The starting design was a 63-residue minibinder that laid its second strand along a strand of its target, an Fe2+ or Zn2+ uptake regulation protein from Clostridiaceae. All structures and changes in binding described here were computed rather than measured.

Target sequence: MDPRIERIQNILKEYNYKITEGRKEIIEIFVHYDDRHLKVNTIYDLIKDKISLPTVYRTIEILKHTGIINEIVINEERYYELKIYSRKCFHIHFKCDKCNTIYDCYDSWMMVKLLDEKEKIEKQYNTIIYDIVVILNGVCNKCRR

Starting design: GKIRKFYIFEDKSEEEFDKIVEEFTELAKKFKDKEGKRLSLIISFRGKNKKGKNVLFVIEEIN

Predicted starting complex, target first:
Amino acid sequence: MDPRIERIQNILKEYNYKITEGRKEIIEIFVHYDDRHLKVNTIYDLIKDKISLPTVYRTIEILKHTGIINEIVINEERYYELKIYSRKCFHIHFKCDKCNTIYDCYDSWMMVKLLDEKEKIEKQYNTIIYDIVVILNGVCNKCRR
Amino acid sequence: GKIRKFYIFEDKSEEEFDKIVEEFTELAKKFKDKEGKRLSLIISFRGKNKKGKNVLFVIEEIN
Repeated sequence: MDPRIERIQNILKEYNYKITEGRKEIIEIFVHYDDRHLKVNTIYDLIKDKISLPTVYRTIEILKHTGIINEIVINEERYYELKIYSRKCFHIHFKCDKCNTIYDCYDSWMMVKLLDEKEKIEKQYNTIIYDIVVILNGVCNKCRR
Repeated sequence: GKIRKFYIFEDKSEEEFDKIVEEFTELAKKFKDKEGKRLSLIISFRGKNKKGKNVLFVIEEIN
């Protein structure tokens, strides 16, 4: 089981929401698809034998209220994405001091270390962190020569 | 990693946090050696506290 699921459930408990089986399953969907934008119908199709469509909508509102997910409107359609503990919350940028080009970086070792630091901060200061930005300054390979 | 500093900013707008991070980035450019090869690292963590207020944590590393 993904350890992020328990952390998200604890957030709901702090807001005095019960962890129903339906709410747990919707959380699992967002965690599993943490790189996707999801429509309500997609979520419902994954779980429709287990919970009703009105319950899906109510759970979405709870997850929005607690800051666990974002609502995004694209071409008048509503999409939802995991906000906290999402891979999308890591932004690593390298800025070259000579050409001012900004490169976006994806480095798994840095992401693991950033997750560890995030967890330490959340525990020590009793916070929920939803965005991590790393800015590196240096000289890119093109400008070194 | 020779120098590491940790900062906490609370109860500010996202725009105010953007300005704070920008100031750290500008200051980090000053700590380069003669050859301009020193790497500066600014790590910002944005979140919410238990009261739902915006918080920003900044780690500055100068190698």

Binder residues S40, I42, S44, R46 and K48 formed backbone hydrogen bonds along the target strand between I128 and N137. Because side chains alternate between the faces of a sheet, the intervening L39, L41, I43 and F45 lay together on one side. There the binder's F45, F57, F6 and I8 covered a largely hydrophobic patch around target I121, Y125 and I129, where a helix met the strand. At the margins, binder R4 and K32 formed salt bridges with target E117 and D97, respectively. Each round made changes to the best binder so far, called the incumbent.

Round 1 introduced F6Y/R38Q/N49A, and with these changes the binder was predicted to bind much worse. Binder F6 had rested on target I121 and Y125, while R38 and N49 had only grazed the target. A hydroxyl may have been unwelcome in that hydrophobic contact, but the variant could not be placed reliably, and the cause remained open.

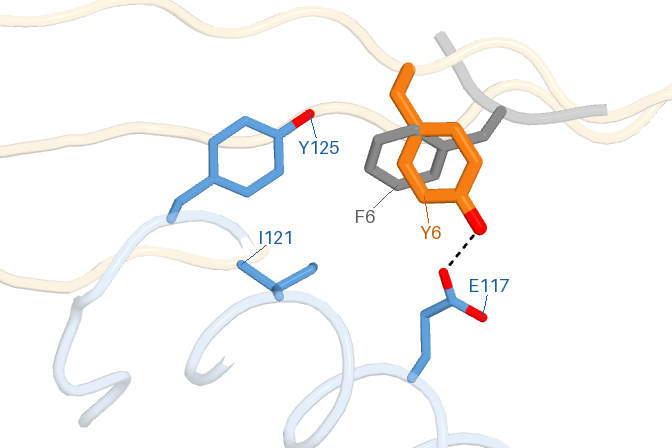
Binder change F6Y is shown near target E117, I121 and Y125, with the old side chain gray, the new one orange and the target's residues blue. These views use one predicted model apiece and draw its polar contacts as dashes; the text counts only contacts that most of the models share.

In round 2, our calculations indicated that K29R/S44D/R46E strongly disfavored complex formation. Binder S44 and R46 had paired with the backbone of target V133, Y130 and D131, and R46 had also lain against Y130. No dependable complex emerged. Placing two carboxylates on the pairing strand near the target's acidic D131 could plausibly have caused repulsion.

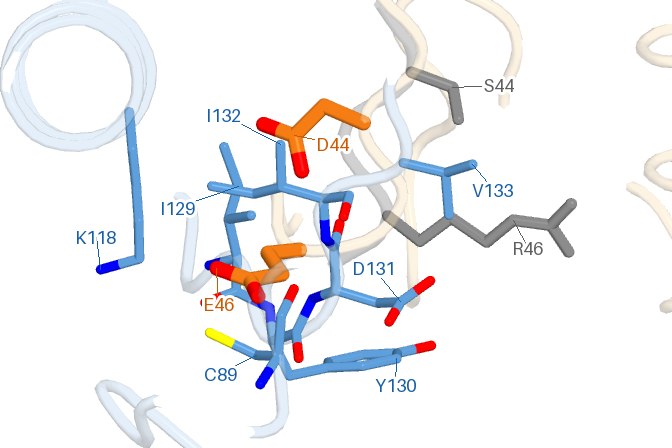
Binder changes R46E and S44D are laid onto the earlier design's pose beside target Y130, D131 and V133.

The F6I/L39F/F57R variant of round 3 seemed, by prediction, to have far lower affinity than the incumbent, and its position was uncertain. Binder F57 had covered target I121, Y125, T127 and I129, with F6 alongside, and binder L39 had touched target L136. Removing both rings and bringing a charge to their patch was a likely cost, though it could not be separated from the added bulk at position 39.

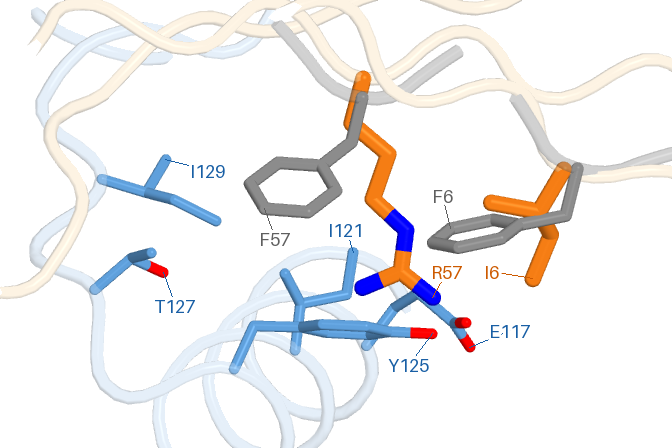
Binder changes F57R and F6I are laid onto the earlier design's pose near target I121, Y125, T127 and I129.

Round 4's variant, I43Y/F45H/F57Y, was dropped, with much poorer predicted binding. Binder I43 had contacted target L114 and V134, and binder F45 had sat among target I121, I129, I132, E117 and K118. Each change added polar atoms, which are costly to bury without hydrogen-bond partners. This offered a possible explanation, although there was no trustworthy pose to check it against.

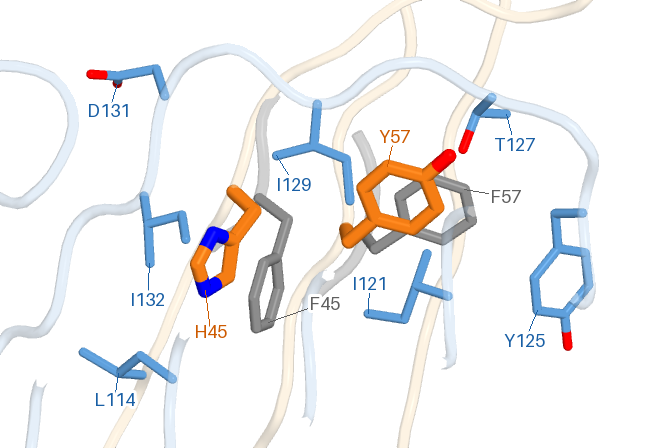
Binder changes F45H and F57Y are superimposed on the earlier pose with target I121, Y125, I129 and I132.

With T25Y/K32R/F45D, made in round 5, the binder was expected to bind far worse, and it found no well-defined place on the target. Binder T25 had made only slight contact, and K32R kept the charge that had paired with target D97. Suspicion therefore fell mainly on F45D, which exchanged a large ring for a small carboxylate among the target's isoleucines.

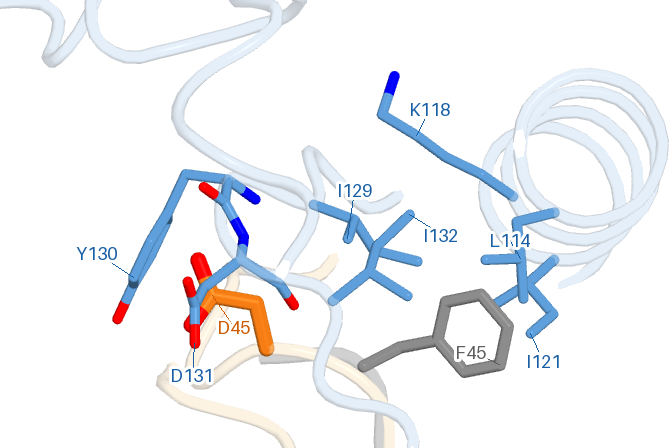
Binder change F45D is laid onto the earlier pose among target K118, I121, I129 and I132.

For round 6, the calculations indicated that L41I/G47K/N49S weighed heavily against complex formation. Binder L41 had leaned on target L136, and binder G47 had lain close to target I128, I129 and Y130. A lysine may not have fitted where glycine had needed no room, but the new geometry was too uncertain to tell. The starting design remained the incumbent.

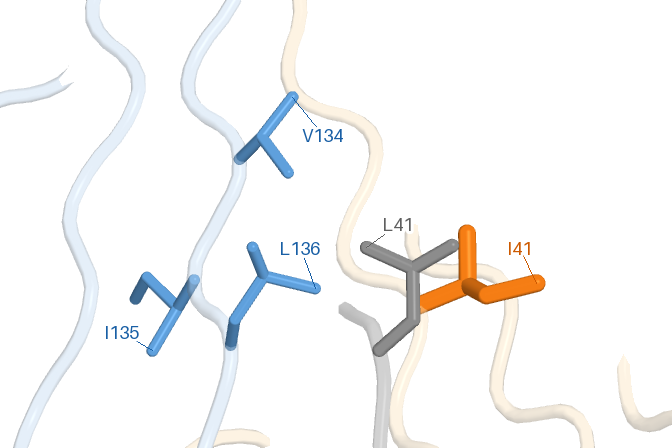
Binder change L41I is superimposed on the earlier pose beside target V134, I135 and L136.

Round 7 made the single change S44Y, and the computed affinity was higher than the incumbent's. Binder Y44 kept the backbone hydrogen bond to target V133 and also set its ring against that valine, a cross-strand contact that may have accounted for the gain. Elsewhere, binder R38 replaced K32 as the salt-bridge partner of target D97, and binder L39 gained a backbone hydrogen bond to target N137. S44Y was carried forward.

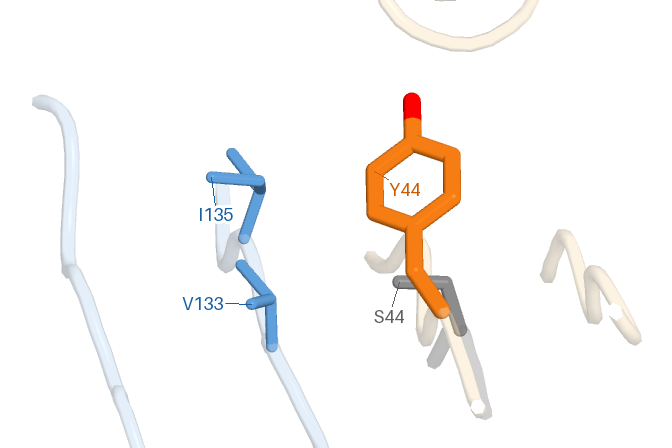
Binder change S44Y is shown with target V133 and I135.

The F6Y/R46K/G47I variant of round 8 was discarded, being predicted to bind much worse. It altered binder contacts with target I121, Y125 and Y130 at once, and no reliable arrangement was found. Both F6Y and a large side chain at binder position 47 had appeared in earlier losses, which cast doubt on each without isolating either.

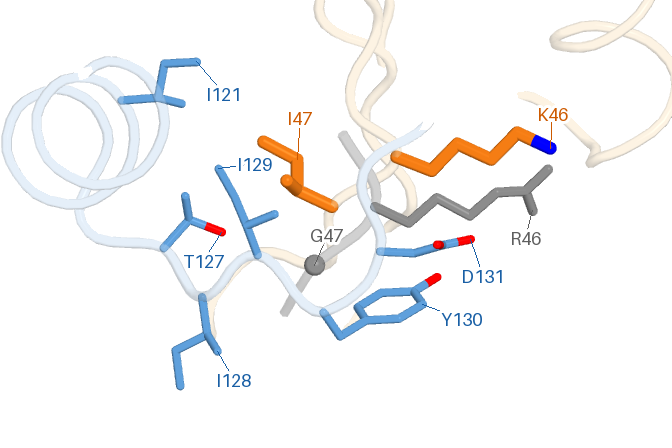
Binder changes R46K and G47I are shown near target I128, I129, Y130 and D131.

When G1S/I43A/N49D was made in round 9, the binder was predicted to bind better, and it became the incumbent. Binder position 1 had no lasting contact before or after, and position 49 still only brushed target N126 and T127. Binder A43 gave up the isoleucine's packing against target L114 and V134, while binder L41 now reached V134. The smaller side chain may have let the strands settle together, but the contacts did not clearly explain the gain.

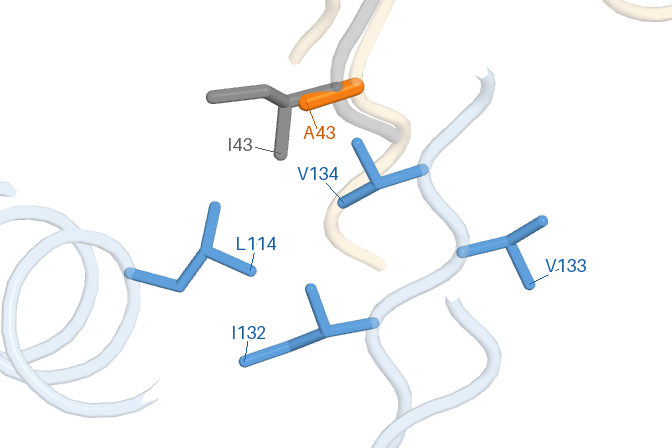
Binder change I43A is shown with target L114, I132, V133 and V134.

In round 10, our calculations indicated that L41I/I42V/Y44S favored complex formation. Binder I41 held on to target L136 but left V134, and binder V42 kept its backbone bond to target I135. The restored S44 traded ring packing for a side-chain hydrogen bond to the backbone of target V133. The binder's helix also engaged: T25 met target I135, while K29 lay against target N137 and took over from binder R38 in bridging to target D97.

Isoleucine and valine both suit strands, and the smaller side chains at 42 and 44 may have made room for the helix. Since tyrosine had earlier improved on serine, the preference at 44 perhaps depended on its neighbors, or the other changes outweighed its removal. All three changes were carried forward.

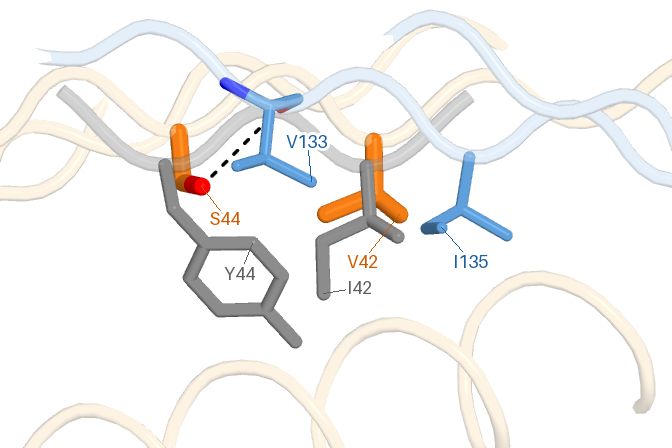
Binder changes Y44S and I42V are shown beside target V133 and I135.

The modelled affinity of round 11's D33E/R38F/S44M variant appeared far lower than the incumbent's. Locally the changes looked reasonable: binder E33 no longer sat near the like charge of target D97, binder F38 met target F94 and L136, and binder M44 packed against target V133. However, the serine's side-chain hydrogen bond disappeared and the binder shifted. Its K29 lost target D97, and both K29 and K32 left target N137, losses that may have outweighed the new packing.

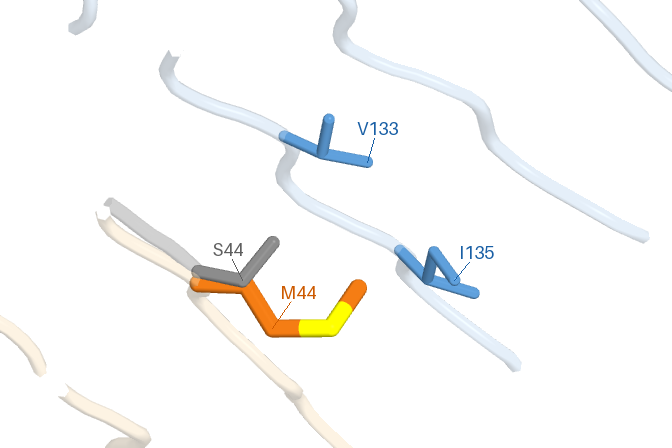
Binder change S44M is shown with target V133 and I135.

Round 12's F6W/I41L/V55I variant was set aside, with much weaker computed binding. Binder W6 touched target E117 and I121 but no longer Y125. Binder L41 regained target V134, and binder I55 stayed on target T127. Binder K29 and K32 both lost their salt bridges to target D97, which paired with binder R38 instead. Either the lost aromatic contact or the loosened helix could have been responsible.

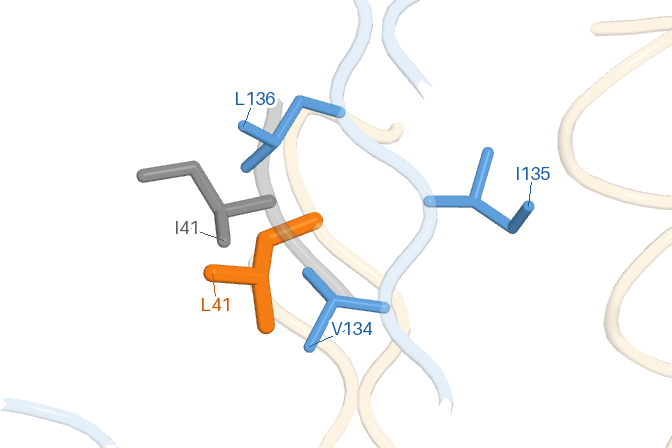
Binder change I41L is shown beside target V134, I135 and L136.

Given R4Q/F45Y/D49E in round 13, the binder was expected to bind far worse, and no convincing complex resulted. R4Q removed the charge that had paired with target E117, while F45Y added a hydroxyl to the ring lodged among target I121, I129 and I132. Even this modest addition may have been too much for the site, although its effect was confounded with the other changes.

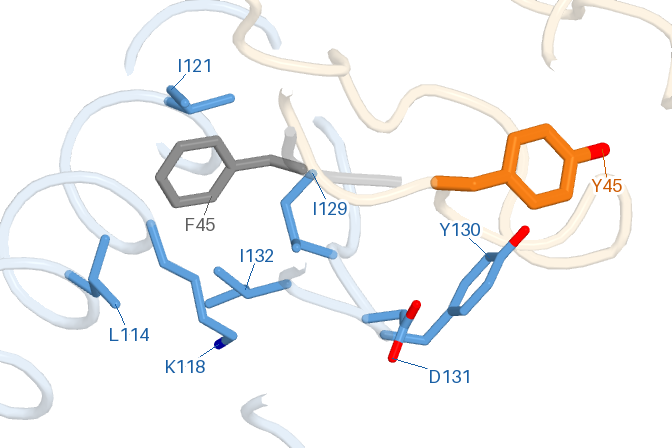
Binder change F45Y is laid onto the earlier pose among target K118, I121, I129 and I132.

The calculations for round 14 indicated that L39V/A43F/D49E strongly disfavored the complex. Binder V39 still touched target L136, binder F43 reached target M110, L114 and V134, and binder E49 met target T127. Yet binder K29 left target D97 and ended up near the like charge of target K95. The ring at 43 may have acted as a wedge, adding local contact at the expense of the fit elsewhere.

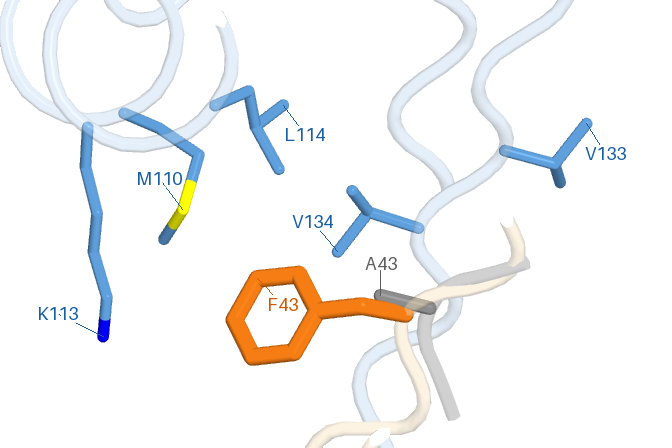
Binder change A43F is shown with target M110, L114 and V134.

In round 15, the predicted affinity of F6W/K32Y/V55L fell far below the incumbent's. Binder W6 again failed to contact target Y125, and binder Y32 gave up the lysine's salt bridge to target D97 and its packing against N137. Binder L55 retained target T127, but binder L39 came off target L136. Neither large aromatic residue seemed able to do the job of the side chain it replaced.

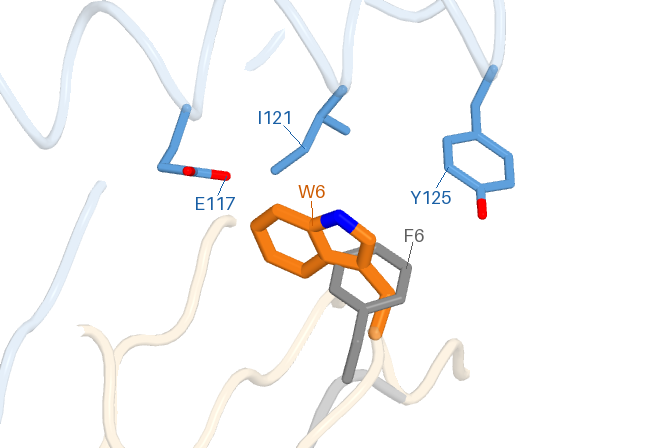
Binder change F6W is shown near target E117, I121 and Y125.

The E14D/K50R/N54G variant of round 16 was dropped, as it was modelled to bind much worse. Binder E14 had hydrogen-bonded to target Y130, which the aspartate, one methylene shorter, scarcely reached. G54 lost a slight contact with the same tyrosine. Binder R50 gained packing against target N126, but the pose moved, parting binder K29 from target D97 and N137, and binder L39 from target L136. The hold on Y130 may thus have helped to orient the whole binder.

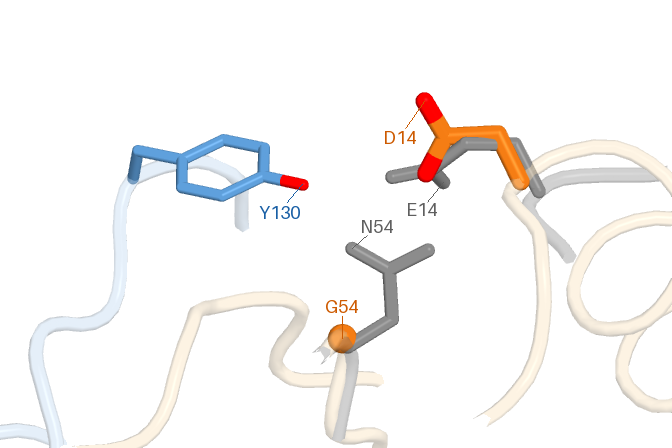
Binder changes E14D and N54G are shown with target Y130.

Once E14D/L39Y/F45I was made in round 17, predicted binding was far worse and the binder's placement was unresolved. The changes shortened the partner of target Y130 again, enlarged the residue on target L136 and removed the ring at binder position 45. Isoleucine is hydrophobic but lacks phenylalanine's reach and flat face, so shape may have mattered there as well as polarity.

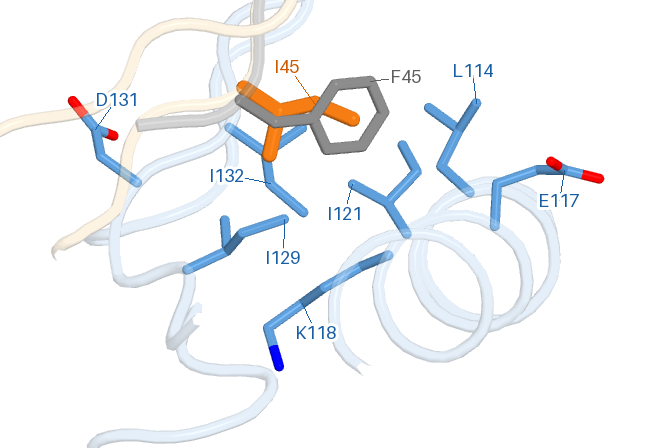
Binder change F45I is superimposed on the earlier pose with target E117, K118, I121, I129 and I132.

In round 18, our calculations indicated that V42N/A43K/K50A greatly disfavored complex formation. Binder N42 kept the backbone bond to target I135, and A50 remained marginal. Binder K43 lay along target L114 and V134 and formed a salt bridge with E117. Against this, binder E61 came near that same acidic residue, binder T25 left target I135, and binder K29 exchanged target D97 for the vicinity of K95. The new ion pair apparently did not compensate for these disturbances or for asparagine's weaker preference for strands.

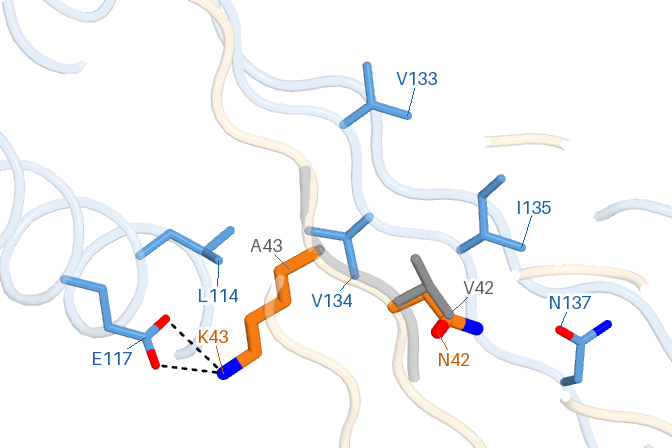
Binder changes A43K and V42N are shown near target L114, E117, V134 and I135.

Round 19's F6L/E14S/R38Q variant seemed, in the computation, to have much lower affinity than the incumbent. Binder L6 kept target Y125 but lost I121, and binder S14 no longer reached target Y130. Binder Q38 settled against target N137, while binder K32 left that residue and K29 lost its bridge to target D97. The shorter side chains at 6 and 14 probably contributed, although their shares were unknown.

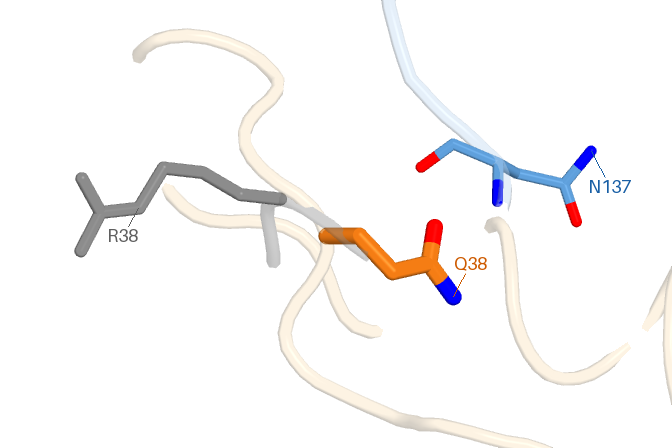
Binder change R38Q is shown beside target N137.

The best design overall was the one from round 10, which was predicted to bind far better than the start and had a confidently modelled interface. It carried G1S/L41I/I42V/I43A/N49D, position 44 having returned to serine.

Final design: SKIRKFYIFEDKSEEEFDKIVEEFTELAKKFKDKEGKRLSIVASFRGKDKKGKNVLFVIEEIN

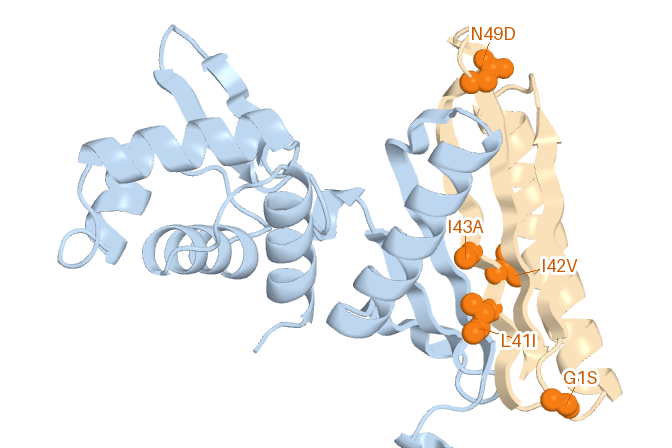
The whole final complex is shown with the target pale blue, the binder pale orange and the side chains that differ from the start as orange spheres.

The predictions favored a binder whose residues 40 to 48 paired with the target's strand, with phenylalanines at binder positions 6, 45 and 57 covering the patch around target I121, Y125 and I129. Because nearly all changes came in groups, the preferences at single positions were inferences. Among the most consistent was F45, since no variant that replaced it had a reliable pose. The rest of the binder's strand did best with aliphatic L39 and I41 on target L136, compact residues at 42, 43 and 47, and serine at 44, although tyrosine had helped there in an earlier setting.

Around this core, the predictions favored binder E14 and R46 against target Y130, binder R4 opposite target E117, and lysines at binder positions 29 and 32 reaching target D97 and N137. They argued against polar or resized replacements for the phenylalanines, acidic residues near target D131, and bulky side chains at binder positions 43 and 47. They also disfavored new local packing that came at the cost of the binder helix's hold on the target.